Student: How does the starting nanobody sit on its target, holo-[acyl-carrier-protein] synthase from Pseudomonadota?

The target sequence is: MIIGIGTDIVKISRIHQALTRFGHRFAEKILTEYEMDRFKKHVQPARYLAKRFAVKEAFSKAMGTGIRSPVTWKNIGTTHYPSGAPRLDFSLTLQELVKSRGITHTHLTVTDEENMAIAFVILERD

The starting nanobody is: QLQLQESGPGLVKPSETLSLTCTVSGGSIKTLIYYWGWIRQPPGKGLEWIGHILFLGLSNYNPSLENRVTISVDTSKNQFSLKLSSVTAADTAVYYCARFYYDEDDSGKLLLDYRGQGTLVTVSS

In silico complex, binder last:
Amino acid sequence: MIIGIGTDIVKISRIHQALTRFGHRFAEKILTEYEMDRFKKHVQPARYLAKRFAVKEAFSKAMGTGIRSPVTWKNIGTTHYPSGAPRLDFSLTLQELVKSRGITHTHLTVTDEENMAIAFVILERD
Amino acid sequence: QLQLQESGPGLVKPSETLSLTCTVSGGSIKTLIYYWGWIRQPPGKGLEWIGHILFLGLSNYNPSLENRVTISVDTSKNQFSLKLSSVTAADTAVYYCARFYYDEDDSGKLLLDYRGQGTLVTVSS
Repeated sequence: MIIGIGTDIVKISRIHQALTRFGHRFAEKILTEYEMDRFKKHVQPARYLAKRFAVKEAFSKAMGTGIRSPVTWKNIGTTHYPSGAPRLDFSLTLQELVKSRGITHTHLTVTDEENMAIAFVILERD
Repeated sequence: QLQLQESGPGLVKPSETLSLTCTVSGGSIKTLIYYWGWIRQPPGKGLEWIGHILFLGLSNYNPSLENRVTISVDTSKNQFSLKLSSVTAADTAVYYCARFYYDEDDSGKLLLDYRGQGTLVTVSS
């Protein structure tokens, strides 16, 4: 049973502007440590960051909370299956909330085209 | 329609901290498009930019004030604030909160499209 859906769209140019003005301090407000390590090595850092920003926003909308503790930028991560498909990766604190809401399955897709990054999240309960 | 409303004490003693809050209604401060900040106008003088902040807590300040100024954001209340420490009579001014954005043209010029009504803050014993 679907209990939440969320989507978010981000202009990559706005992410790039913030990176230019604030440098890595901007990325550090948004990214987990794992994601920050990936960001520093990424050939298109603004695109990487825009996709991660969109994921965190889409998840927060699917939860119905927006970004507010424990649904925070740093508690919501993205990693990948061996296939390369993206998956949500929660801190221990956020995992407890997710479990308490009865969420048993999460679905994530992310894409970018030209100046836009889009994320889509579905939350399910058995 | 977007509205910005200043609040805070109108009188501050020398050497103390000036503290103002801006409440935003008719729009969210949680956006990458806009920056939220403060300008002031001392009596008989022009407008002076104090600084602005992105909702994630990243700020830029006027170099002449940066050692004394802090701008903060509270997204849960849709508010942002100004603290100016160690005030003197020279800090007496009408203070305005404002919404800024950078021109998407190559110039990157900082522009202002909304401001509050302003609040007079007098620094006096």

Tutor: Its binding loops lie against a largely helical surface. In CDR1, L32 meets target I15, F26 and F53, and Y35 meets target F22. In CDR2, L54, F55, L56 and L58 cover a patch including target F22, F26, F53 and W73. In CDR3, Y102 rests against target R21, while E104 forms salt bridges with target K11 and R14.

Numbering is sequential along each chain, with no antibody scheme. All structures and binding effects here are computed rather than measured, and may be mistaken.

Student: Does the binder swap L58F compromise recognition of the target?

Tutor: Yes, predicted recognition is compromised. Leucine fits among target F22, R25, F26 and K29, whereas the variant cannot be placed reliably. Phenylalanine is also hydrophobic, so its larger, flatter shape may be the difficulty.

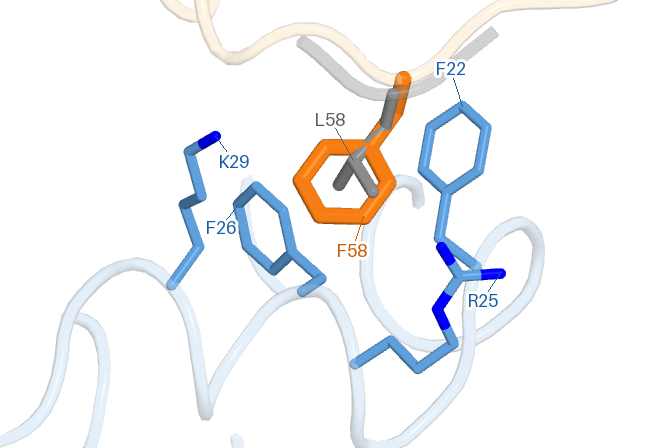
Binder L58F, with the old side chain gray, the new one orange, and target F22, R25, F26 and K29 blue. Throughout, dashed lines are the polar contacts of just the one model drawn; the text goes by what most predictions agree on, which may be fewer bonds.

Student: Would the L58I variant bind less well than the running best, still the starting design?

Tutor: Yes, far less well in the prediction, with no dependable bound arrangement. Isoleucine matches leucine in size but branches nearer the backbone, suggesting that this site is sensitive to shape.

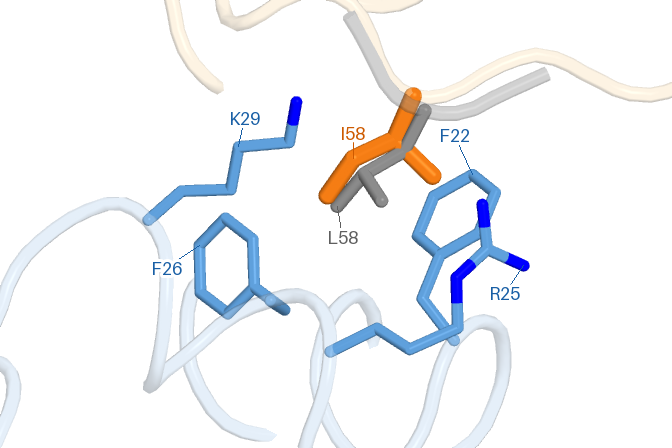
L58I beside target F22, R25, F26 and K29.

Student: How is the thermodynamic favourability of binding affected by L56V?

Tutor: It is predicted to go down. Binder L56 reaches target F26, I30 and W73. The shorter valine may fall short of that nonpolar surface, though its placement is uncertain.

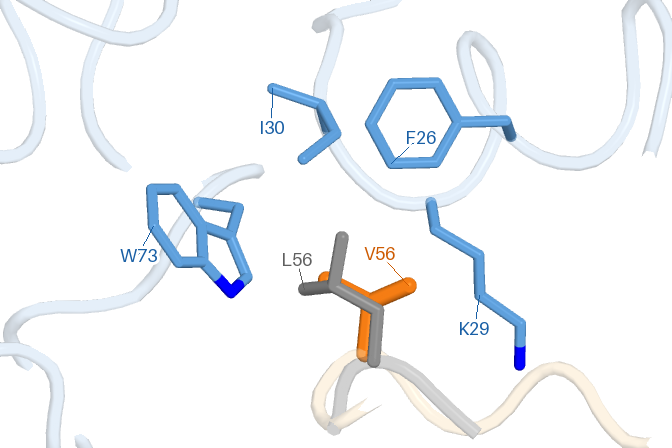
L56V with target F26, K29, I30 and W73.

Student: Does L32D+L54V+L58S compromise recognition?

Tutor: Yes, severely in the model, and the new contacts are unresolved. All three leucines touch target F26. Charged aspartate, shorter valine and polar serine probably strip away its hydrophobic cover, but their effects cannot be separated.

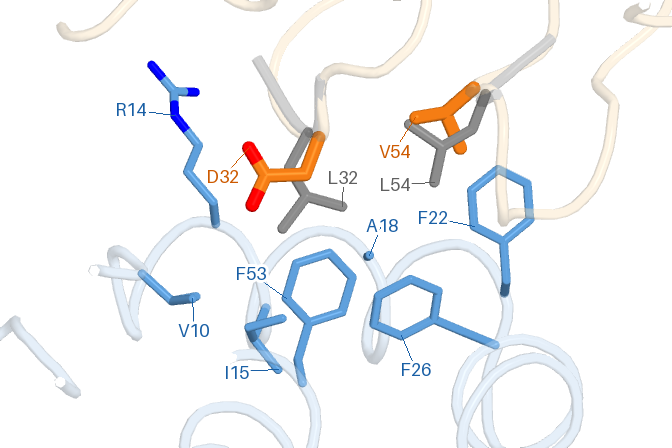
L32D and L54V overlaid on the earlier pose, near target I15, F22, F26 and F53.

Student: Would L54M+Y102D+E104W bind less well than the running best?

Tutor: Yes, it is expected to bind far less well, and its position is unclear. Methionine brings a more flexible chain to the site facing target F22 and F26. Aspartate removes the ring against target R21, and tryptophan cannot keep the salt bridges to target K11 and R14. Any of these could contribute.

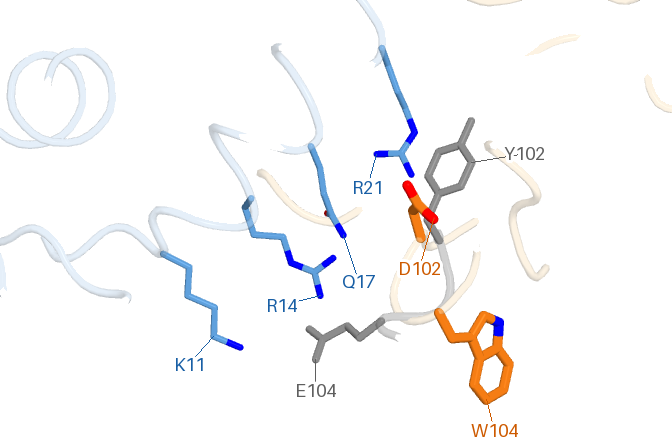
E104W and Y102D overlaid on the earlier pose, near target K11, R14, Q17 and R21.

Student: What does Y102K alone do to the favourability of binding?

Tutor: Computed favourability drops sharply, leaving no trustworthy arrangement. Tyrosine offers target R21 a broad ring to lie against. Lysine gives that up and may also repel the positively charged arginine.

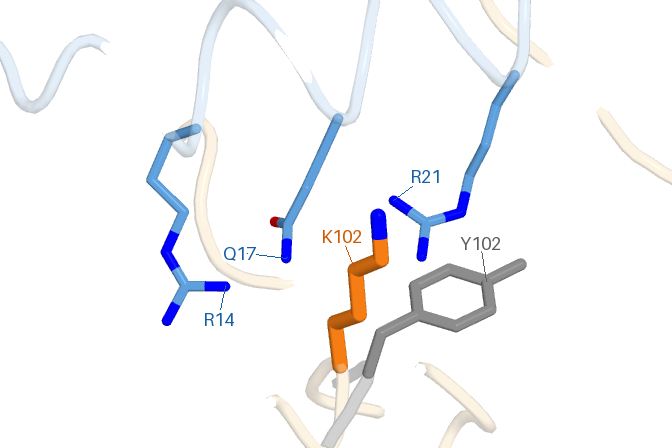
Y102K superimposed on the earlier pose, beside target R14, Q17 and R21.

Student: Does L54N compromise recognition?

Tutor: Yes, predicted recognition suffers greatly. Leucine touches target F22 and F26, and a polar amide probably suits those rings poorly, since burying it costs hydrogen bonds to water. The asparagine's own contacts cannot be established.

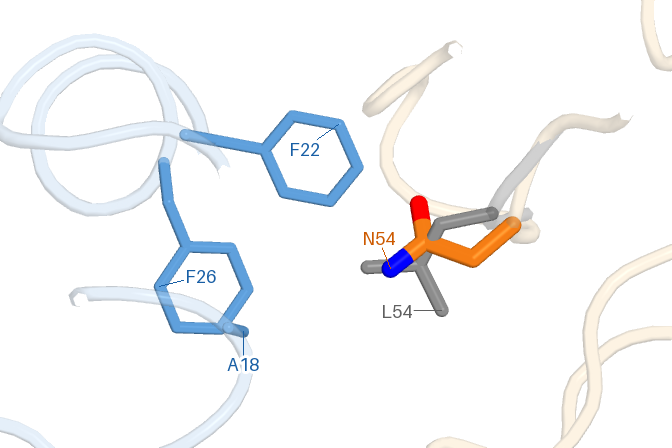
L54N superimposed on the earlier pose, beside target A18, F22 and F26.

Student: Would L32E+L56W+E104D bind less well than the running best?

Tutor: Yes, far less well by prediction, with no settled placement. Glutamate may bring charge against target I15, F26 and F53, tryptophan may crowd target I30 and W73, and the shorter aspartate may struggle to reach target K11 and R14.

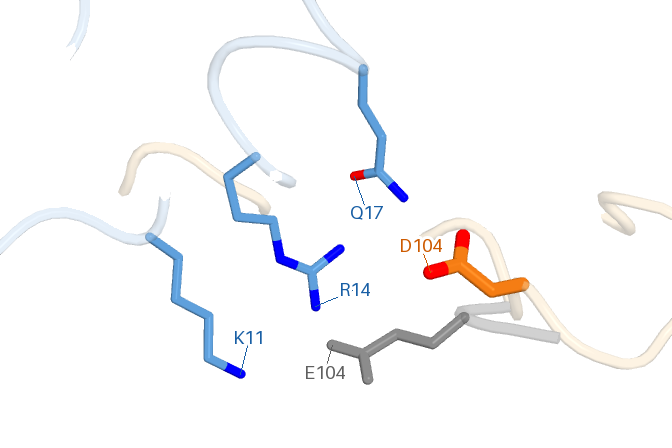
E104D overlaid on the earlier pose, with target K11, R14 and Q17.

Student: How does L56F+L58K affect the favourability of binding?

Tutor: It falls steeply in the model, and the bound geometry is uncertain. Both leucines touch target F26. Phenylalanine adds bulk, while lysine would bring positive charge near target R25 and K29, so crowding and repulsion are both plausible.

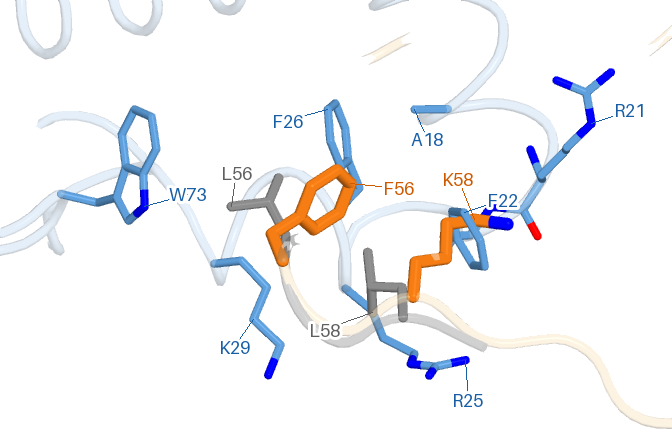
L58K and L56F overlaid on the earlier pose, near target F22, R25, F26, K29 and W73.

Student: Does N60D compromise recognition?

Tutor: No, predicted recognition improves, and this variant becomes the running best. Asparagine only grazes target F22, and aspartate makes no lasting contact, so contacts do not explain the gain. A negative charge might complement this arginine- and lysine-rich face from a distance.

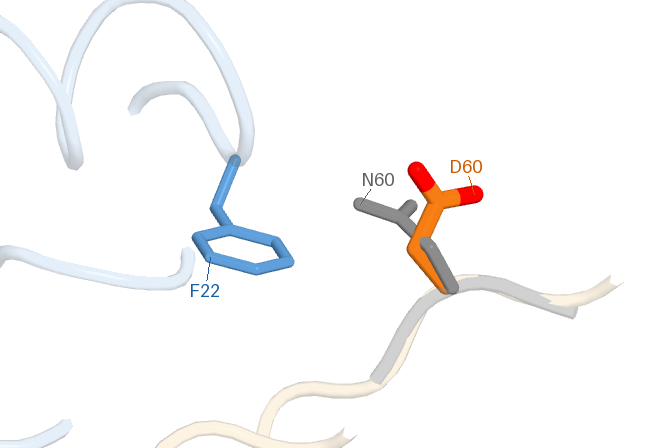
N60D beside target F22.

Student: With N60D carried forward, would F55V+Y102D+E104Q bind less well?

Tutor: Yes, modelled binding is far weaker, and the variant has no reliable orientation. It loses the ring against target F53 and W73, the tyrosine now hydrogen-bonded to target R21, and the charge paired with target K11 and R14. No single swap can take the blame.

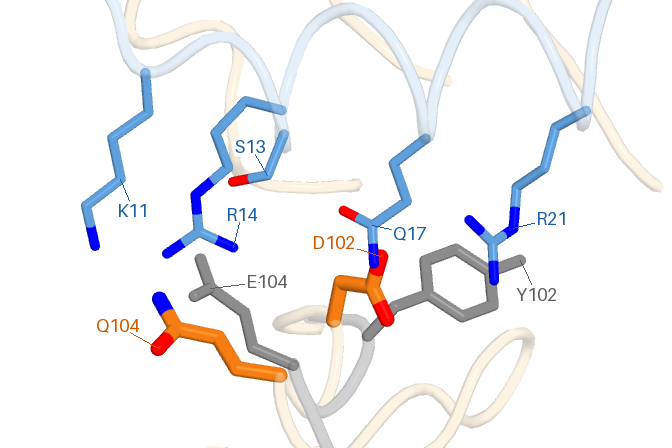
E104Q and Y102D superimposed on the earlier pose, near target K11, R14 and R21.

Student: How is the favourability of binding affected by F55E+L56Q?

Tutor: It is expected to go down. Binder F55 and L56 together cover target F26, K29, I30, F53 and W73. Charged and polar replacements probably match this mostly oily patch poorly, though where they would sit is unresolved.

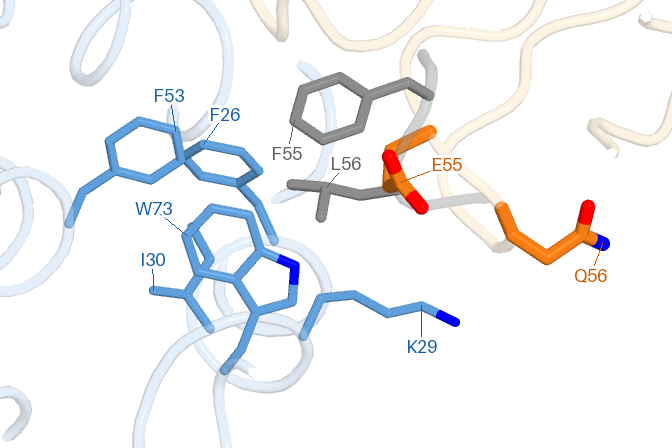
L56Q and F55E overlaid on the earlier pose, with target F26, K29, I30, F53 and W73.

Student: Does K30R+G108S compromise recognition?

Tutor: No, recognition is predicted to improve, and both swaps join the running best. Binder K30 hydrogen-bonds to the backbone of target I67, whereas arginine lies against that residue. Binder G108 skims target R21, and serine has no steady partner.

Next door, binder S107 gains contact with target Q17 and a backbone hydrogen bond to target R21. Meanwhile, binder L54 loses its packing with target F22, as E104 does with target R14. The benefit could come from the arginine, a shifted CDR3, or both.

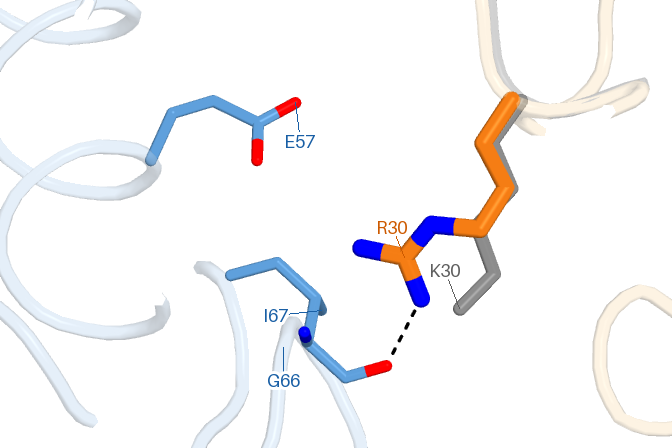
K30R near target E57, G66 and I67.

Student: Would S59A bind less well than this running best?

Tutor: No, about as well in the prediction, and the swap is not kept. Serine and alanine both just brush target F22, suggesting that the hydroxyl contributes little.

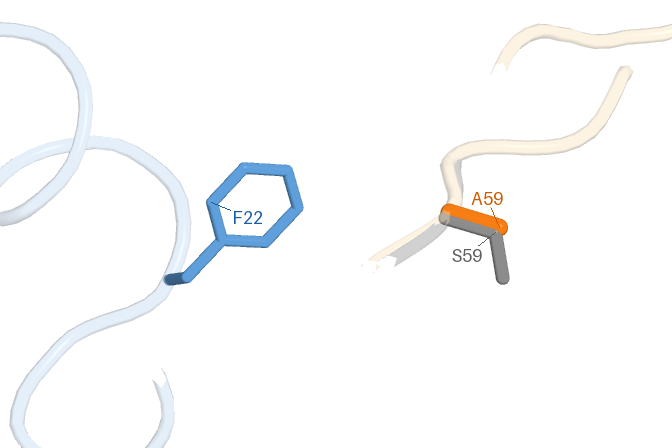
S59A beside target F22.

Student: How does I33A+D105S+S107P affect the favourability of binding?

Tutor: Computed favourability goes up, and all three swaps are carried forward. Alanine settles against target R14, which isoleucine hardly reaches, perhaps because a smaller side chain allows a closer approach. Binder position 105 has no persistent contact before or after.

Proline gives up serine's contact with target Q17 and the backbone hydrogen bond to target R21, which it only grazes. Binder Y102 also loses a backbone hydrogen bond to target R14. Proline might compensate by stiffening the loop, but contacts alone do not explain the gain.

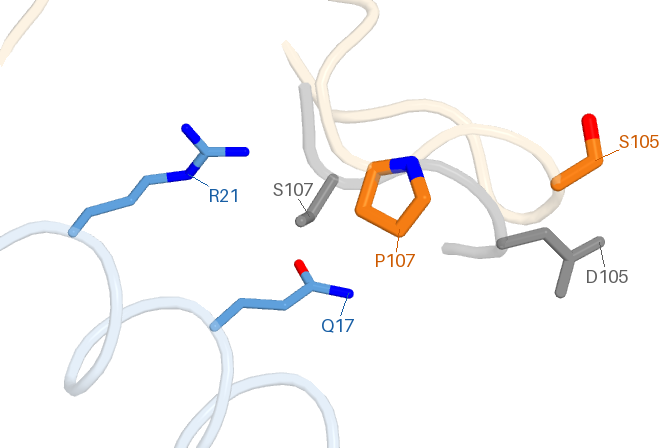
S107P and D105S with target Q17 and R21.

Student: Does R30Q+Y35K compromise recognition?

Tutor: Yes, modelled recognition is compromised. Glutamine keeps arginine's contact with target I67, but lysine loses tyrosine's contact with target F22. That makes Y35K the likelier cause, although neither swap is tested alone.

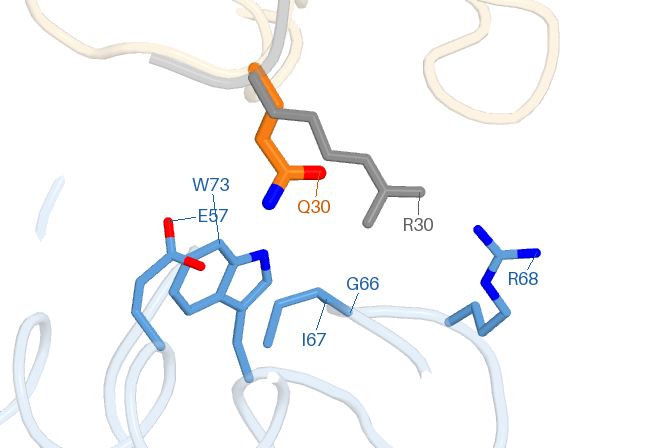
R30Q near target E57, G66, I67, R68 and W73.

Student: Would Y35W+S59W+Y102L bind less well than the running best?

Tutor: Yes, predicted binding is far weaker. Binder W35 retains target F22 and adds target R21, while W59, like serine, scarcely meets target F22. At binder position 102, leucine touches target Q17 instead of R21. Losing the tyrosine may be costly, as Y102K suggests, but the bulky tryptophans could contribute too.

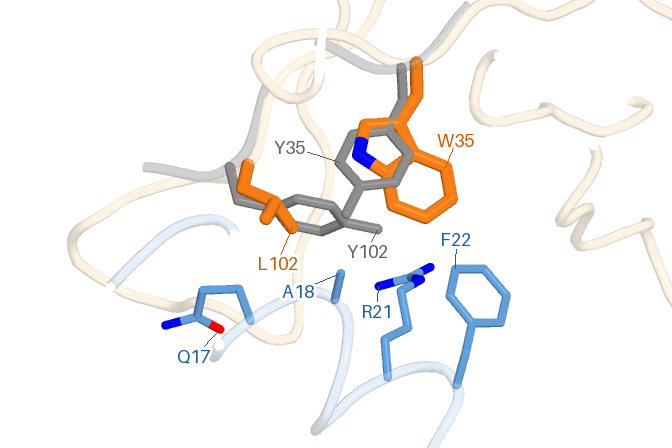
Y35W and Y102L with target Q17, A18, R21 and F22.

Student: How is the favourability of binding affected by L32Y+L58I+Y102K?

Tutor: It drops greatly in the prediction, and no convincing placement emerges. Tyrosine may be too large for binder L32's niche among target R14, I15, F26 and F53. However, L58I and Y102K are each very damaging alone, so this says little about L32Y.

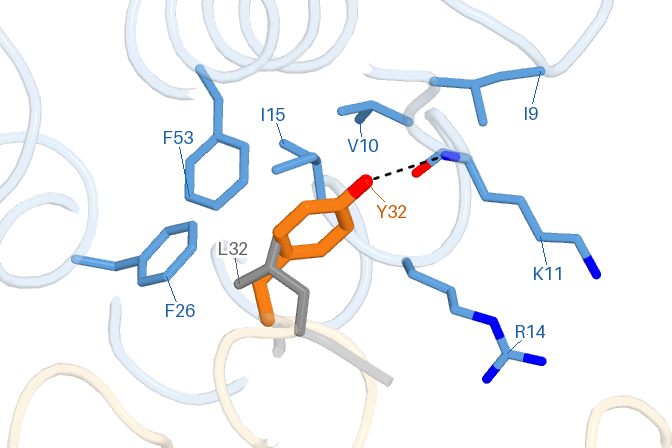
L32Y overlaid on the earlier pose, near target R14, I15, F26 and F53.

Student: Which design comes out best overall?

Tutor: The one carrying K30R+I33A+N60D+D105S+S107P+G108S. It is predicted to bind far better than the start, with moderate confidence in the modelled interface.

Its sequence is: QLQLQESGPGLVKPSETLSLTCTVSGGSIRTLAYYWGWIRQPPGKGLEWIGHILFLGLSDYNPSLENRVTISVDTSKNQFSLKLSSVTAADTAVYYCARFYYDESDPSKLLLDYRGQGTLVTVSS

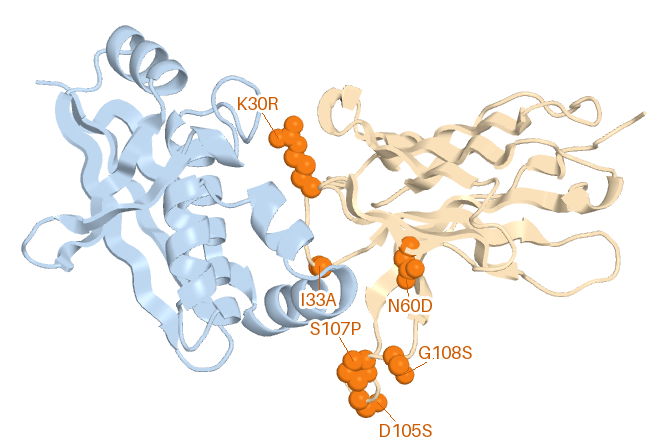
The whole final complex, with the target pale blue, the binder pale orange and side chains that differ from the start as orange spheres.

Student: What does this target want from a binder?

Tutor: The predictions favour a closely fitted hydrophobic core: binder leucines at 32, 54, 56 and 58 around target F26, and phenylalanine at 55 against target F53 and W73. Beside these, they favour tyrosines at 35 and 102, against target F22 and R21 respectively. The evidence is most direct at binder positions 54, 56, 58 and 102, where single swaps do harm.

The predicted gains lie around that core: aspartate at binder position 60 and, as parts of combined changes, arginine at 30 against target I67, alanine at 33 against target R14, and S105, P107 and S108 in CDR3. Binder E104 stays, but its early salt bridges are not among the final contacts, so their importance is uncertain.

The predictions argue against polar or charged side chains in the core, against shortening, enlarging or rebranching its leucines, and against giving up the tyrosine beside target R21.